Mutants of a nanobody designed against uracil-DNA glycosylase

The target was uracil-DNA glycosylase from Hyphomicrobiales: MTVHTVRAALADFRDANPPGGWADLPFFHDGRADGVAARVDTEIAAGTAITPSPENVFNALTLTPLAQTRVVILGQDPYPTPGDAHGLAFSYVGARRLPASLKVIFTEMAENCACIMPRTGDLSHWARQGVLLLNTALTTQAGRSGAHLRIGWDALTDEVIGALARQERGIVFMLWGARAIARAEQVAAHAGDTGHLVLTSGHPSPLNRKRDFRGNRHFAIANDWLHAGGQAPIDWCLHD

The starting nanobody, numbered sequentially rather than by an antibody scheme, was: EVQLVESGGGLVQAGGSLRLSCVASGIDVGKSVLAWYRQPPGNERDWVATIYRKRIIYADSVKGRFTVSRDNAKNTLYLQMNSLEPEDTATYYCWDSFRAIWGQGTLVTVSS

Modelled complex:
Amino acid sequence: MTVHTVRAALADFRDANPPGGWADLPFFHDGRADGVAARVDTEIAAGTAITPSPENVFNALTLTPLAQTRVVILGQDPYPTPGDAHGLAFSYVGARRLPASLKVIFTEMAENCACIMPRTGDLSHWARQGVLLLNTALTTQAGRSGAHLRIGWDALTDEVIGALARQERGIVFMLWGARAIARAEQVAAHAGDTGHLVLTSGHPSPLNRKRDFRGNRHFAIANDWLHAGGQAPIDWCLHD
Amino acid sequence: EVQLVESGGGLVQAGGSLRLSCVASGIDVGKSVLAWYRQPPGNERDWVATIYRKRIIYADSVKGRFTVSRDNAKNTLYLQMNSLEPEDTATYYCWDSFRAIWGQGTLVTVSS
């Protein structure tokens, strides 16, 4: 069945929710999720193209359930070109060249993990291993980066981070760029004297002229931490 | 120059204690993920403990006997080893995950 609205995608997401899953967060029960869905669906009804396609809006939360989450990577909003985004931060399923930020991410990952550089940009392999790839806004308007940053999606991201910070198991938070780094305070506020690893770095965008993403070793450090906690490492390498 | 230098190894009888030091240069021990590893003779390196900020995690084989600490002013990581057993005989290394470097190691021999 083809999903044409965010409201329909939200209903499917709720129906698939496991006990203690993401849809148990207050955002999904107190009308806020419905309000944001209605706001985006008004634009769809008016003929505005939205990215990602509605069936993929909740893909990060579906592929990486709360109980399975071991690593968090935060983005801002989806790629604005139709067909490029599929609901996972930084993940690219478009037909064109890989986005510049993703190439920078892959260069660091390949060096950390001694992998061949990926030729494709689909990060679902990471998500299935417990890497939550979450944007602050789950939607945007086609061609208009940032269009939905202020329609209420950020309350969901706040609740997701809070829920992860309260977990007794060690979560790795990879926070890239000033907006993501600002969320480190939120992790500290919830976790106290923490069982979590909080890694911060400059943003991988080539527009970050400090060039302080490369050399951060976040992929290797995350695996060292997971190993010390008795967990299997993330297989970061993408096999074309 | 980025460097880790271990010291404090030696010969000790079973049941004894020993304190190892790892002095860091060019690395901030207060902000890194640091670990102790050990390599028994003829074997691979085994993980001993990891420290990040206030969280310290130990391998089951050393929990309750070994204690990691650090002195940020001296930029030094410590391993206090108590109730030593002959199977603790190994070369002990410190590891910095952020820079991917090992120290040169310090030998600990525990006699029966």

All structures and binding outcomes here were predicted by computation, and none came from an experiment.

The R53K/I57Y/A100G mutant showed far poorer predicted binding than the starting design. In the original binder, Ile57 in CDR2 lay against the target's helical residues Trp225 and Ala228, Ala100 in CDR3 rested on target Arg217, and Arg53 had no stable partner. The mutant could not be placed reliably on the target, so its contacts gave no clue to which mutation was responsible.

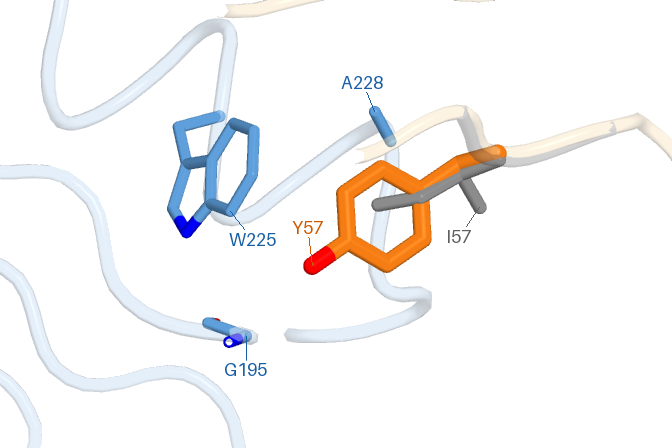
I57Y overlaid on the earlier design's pose near target Gly195, Trp225 and Ala228, with the old side chain gray, the new one orange and target residues blue. Each close-up shows one of several predicted models, with close polar atoms joined by dashes; the text goes by what most predictions agree on, which may be fewer bonds.

Given A100G alone, the binder was expected to fall short of the starting design. The mutation removed the methyl group that had met target Arg217, and no dependable binding geometry emerged. Losing that contact, or loosening CDR3 with a flexible glycine, may have been costly in this background.

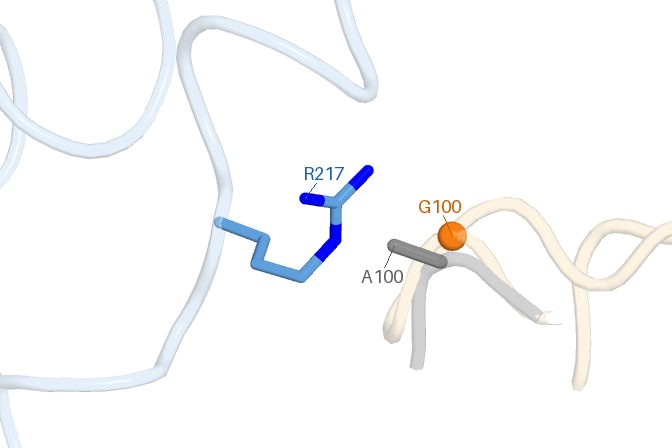
A100G overlaid on the earlier design's pose, beside target Arg217.

Binding was modelled for V33M/R53K/I57Y, which helped greatly relative to the starting design. In CDR1, Val33 had touched Leu197 on a target strand, whereas the longer Met33 reached Asp224 and Trp225 on the helix. Binder Tyr57 covered target Ala228 and Gly229, small residues that can let a flat ring approach the backbone, and Lys53 only grazed target Asp193. Elsewhere, binder Trp47 gained contact with target His227, while Tyr52 lost its hydrogen bond to the backbone of target Val198. Fuller coverage of the helix plausibly explained the gain, though no single mutation could be credited. This mutant became the best design so far.

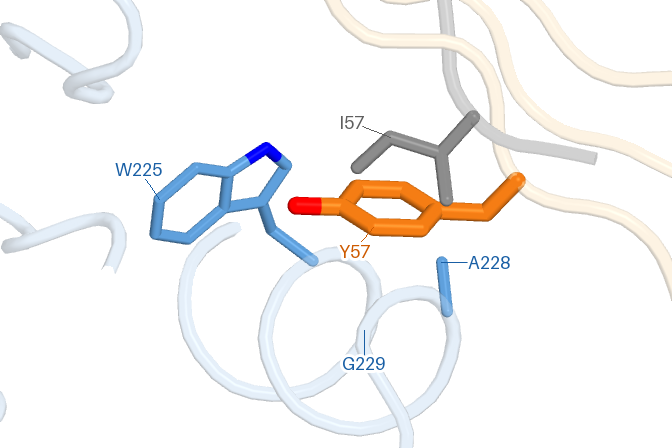
I57Y with target Trp225, Ala228 and Gly229.

Introducing K31L into that design raised its predicted affinity. Neither lysine nor leucine at this CDR1 position made a lasting contact with the target, so the contacts did not explain the improvement. The mutation was carried forward.

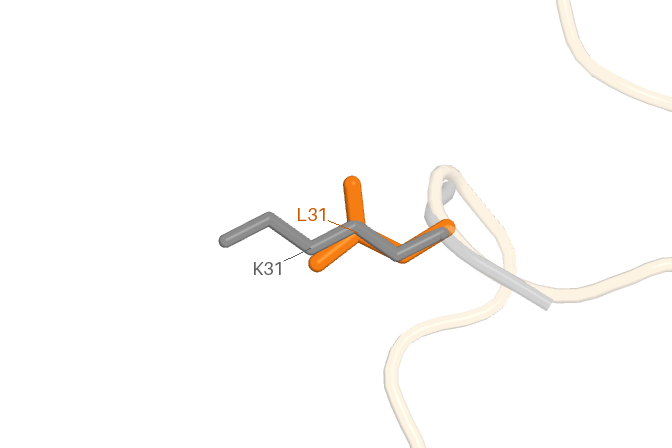
K31L, with no target residue near enough to be drawn.

Next came Y57R/S97G, which was predicted to bind much more weakly than the best design so far. In that design, binder Tyr57 touched target Trp225 as well as Ala228 and Gly229, and Arg57 kept only the latter pair. In CDR3, Gly97 preserved the backbone hydrogen bond to target Arg217 but lacked the serine hydroxyl that had bonded to target Asp224. Binder Arg55 also lost its hydrogen bonds to the target backbone at Glu168 and Thr194, and binder Phe98 left target Leu199 while gaining a backbone bond to Arg217. The missing ring, the missing hydroxyl or both could have caused the decline.

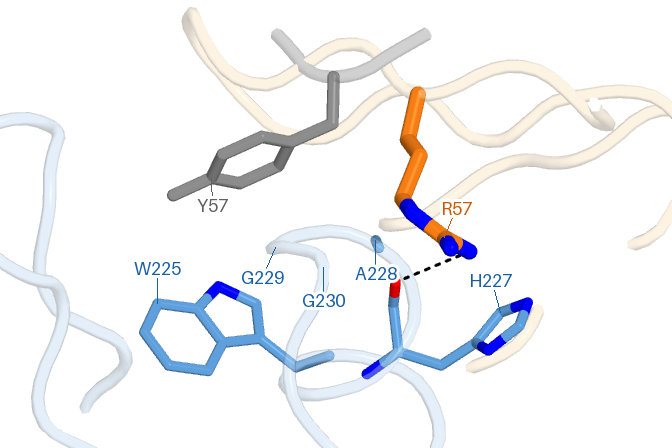
Y57R with target Trp225, His227, Ala228, Gly229 and Gly230.

The D28T/M33T/A100G mutant showed far poorer computed binding than the best design so far. Binder Asp28 had no consistent target contact, but Met33 had lain against target Asp224 and Trp225, and Ala100 against target Arg217. A short, branched threonine probably could not match methionine's reach. With no trustworthy placement of the mutant, however, that effect could not be separated from those of the other mutations.

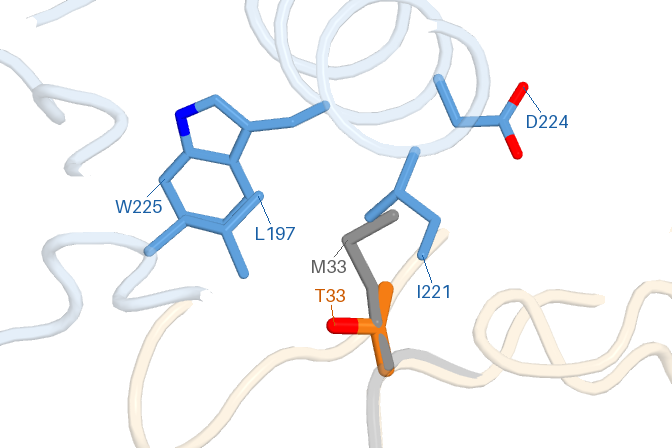
M33T overlaid on the earlier design's pose, with target Leu197, Ile221, Asp224 and Trp225.

Given F98D, the binder was expected to fall well short of the best design so far. Phe98 in CDR3 had sat on a hydrophobic patch formed by target Leu197 and Leu199 on the strand and Ile221 on the helix. Asp98 merely brushed target Asn216, Arg217 and Ile221, and a new contact between binder Met33 and target Leu197 did not compensate. A small, charged side chain is costly to remove from water and was presumably a poor partner for this nonpolar surface.

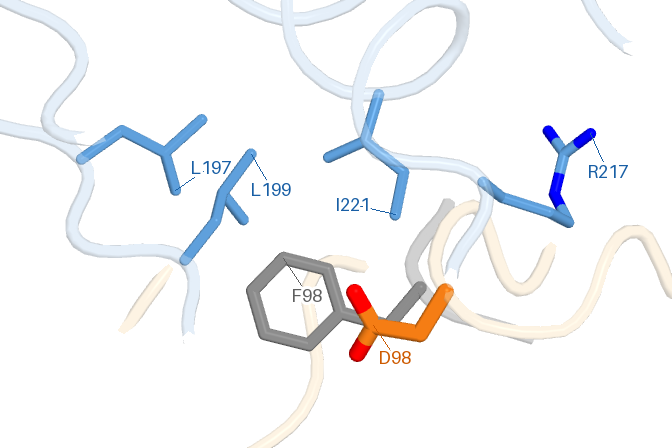
F98D with target Leu197, Leu199, Arg217 and Ile221.

Binding was also computed for F98H, which hurt it relative to the best design so far. Binder His98 stayed on target Leu199 and Ile221 but lost Leu197, which binder Met33 again picked up. The penalty was milder than with aspartate, suggesting that a ring preserved part of the fit but that the patch preferred the larger, less polar phenylalanine. Phe98 was retained.

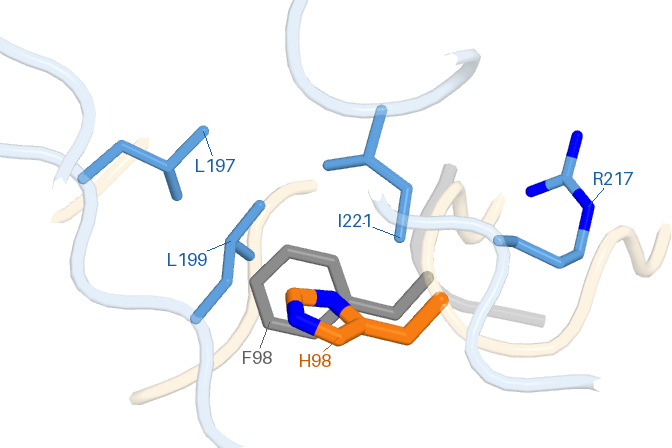
F98H with target Leu197, Leu199, Arg217 and Ile221.

Introducing Y57I into the best design so far sharply lowered its predicted affinity. The reversion removed the ring that had spanned target Trp225, Ala228 and Gly229, and the binder no longer had a well-defined position on the target. Isoleucine had been compatible with the starting interface, but this single change showed that the newer design depended on Tyr57, perhaps because its broad face covered the end of the helix better.

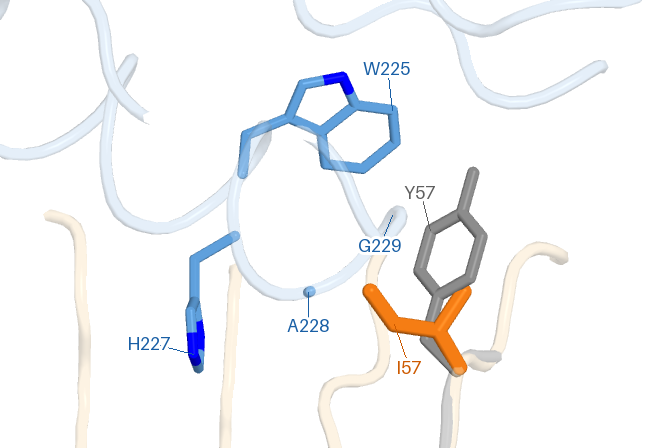
Y57I overlaid on the earlier design's pose, with target Trp225, His227, Ala228 and Gly229.

Next came R99N/A100G, which was predicted to bind better than the best design so far. In CDR3, Asn99 skimmed target Arg217 just as Arg99 had, and Gly100 touched it more lightly than Ala100 had. Binder Phe98 gained a backbone hydrogen bond to that arginine, while binder Lys54 lost contact with target Asp193. Removing a positive charge near Arg217 may have eased repulsion and let the loop settle. Since A100G alone had hurt the starting design, its effect seemed either to depend on the surrounding sequence or to be outweighed by R99N. Both mutations were carried forward.

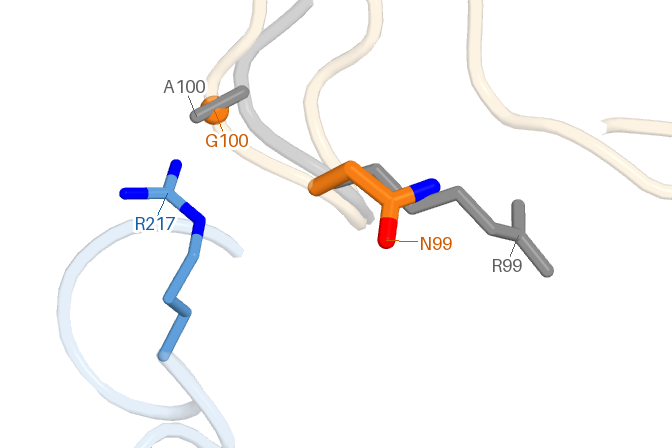
R99N and A100G beside target Arg217.

The Y52I/R55I mutant showed much poorer predicted binding than the new best design so far. In CDR2, Tyr52 had bridged target Leu197 and Trp225, while Arg55 had lain along target Gly195 and Trp225 and hydrogen-bonded to the backbone of Glu168 and Gly195. Ile52 hardly reached the tyrosine's partners, Ile55 kept only a glancing contact with Gly195, and binder Phe98 lost target Leu197. Isoleucine was probably too short at one or both sites, and its side chain could not replace arginine's hydrogen bonds.

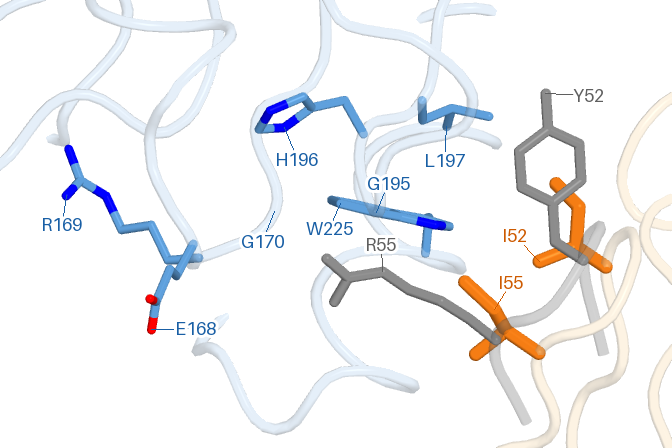
Y52I and R55I with target residues including Glu168, Gly195, Leu197 and Trp225.

Given K53S/G100Y, the binder was expected to fall far behind the best design so far. Where binder Lys53 had only grazed target Asp193, Ser53 hydrogen-bonded to the backbone of target Gly192, Thr194 and Gly195, and neighbouring Lys54 settled against the same loop. Binder Tyr100 also pressed on target Arg217. However, target Asp224 lost both its hydrogen bond from binder Trp95 and its close packing with binder Ser97. The new loop contacts may have come at the expense of a more valuable hold on the helix, though neither mutation was tested alone.

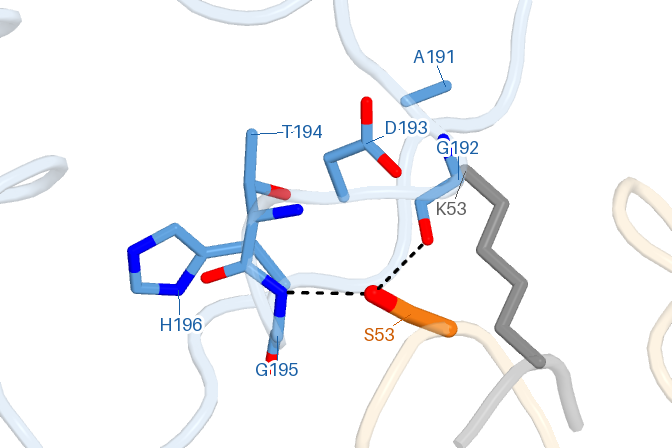
K53S with the target stretch from Ala191 to His196.

Binding was modelled for M33S/Y52Q/K53S, which hurt it severely compared with the best design so far. Binder Met33 and Tyr52 had both leaned on target Trp225, as well as on Asp224 and Leu197 respectively, whereas Lys53 had scarcely met the target. No convincing complex was obtained. Smaller, polar side chains may have stripped away the packing around Trp225, but a contribution from K53S could not be excluded.

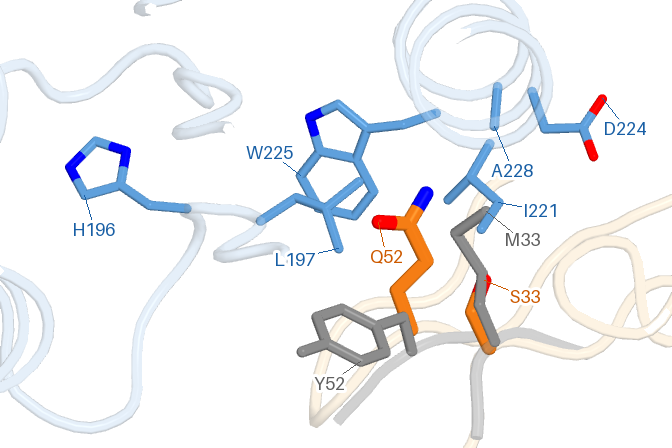
M33S and Y52Q overlaid on the earlier design's pose, with target His196, Leu197, Ile221, Asp224, Trp225 and Ala228.

Introducing K53R into the best design so far left its predicted affinity about the same. Arginine, like lysine, made only marginal contact with target Asp193, and binder Lys54 regained its contact there without evident benefit. The two positive residues appeared interchangeable at this position, and Lys53 was kept.

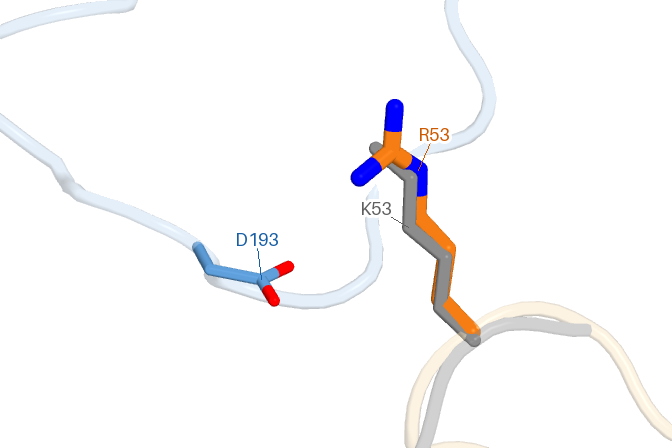
K53R beside target Asp193.

The best design overall carried K31L/V33M/R53K/I57Y/R99N/A100G, had a confidently modelled interface and was predicted to bind far better than the start. Its sequence was: EVQLVESGGGLVQAGGSLRLSCVASGIDVGLSMLAWYRQPPGNERDWVATIYKKRIYYADSVKGRFTVSRDNAKNTLYLQMNSLEPEDTATYYCWDSFNGIWGQGTLVTVSS

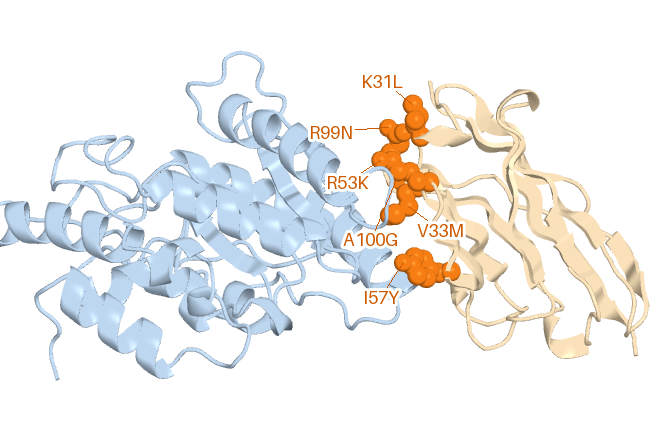
The whole final complex, with the target pale blue, the binder pale orange and the side chains that differ from the start as orange spheres.

Overall, the predictions favored a binder that covered the target helix around Trp225 and the adjacent strand with large hydrophobic and aromatic side chains. Single mutations gave the clearest support to binder Phe98, on target Leu197, Leu199 and Ile221, and to binder Tyr57, over target Ala228 and Gly229. Combined mutations suggested a long, flexible Met33 and an aromatic Tyr52 against target Trp225. Binder Trp47 and Thr50 also met the helix at Ala228 but were never varied. Around this core, the favored design made hydrogen bonds from binder Arg55 to the target backbone at Glu168 and Gly195, from binder Trp95 and Ser97 to target Asp224, and between the CDR3 backbone and target Arg217.

At the binder's margins, the predictions accepted lysine or arginine at 53, favored Leu31 for no visible reason, and favored Gly100 only in the mutant that also carried Asn99. They disfavored charged or polar replacements for Phe98, loss of the ring at 57, and combinations that shortened Met33, Tyr52, Arg55 or Ser97. They also went against the mutant that added contacts on the target's loops while loosening its hold on Asp224.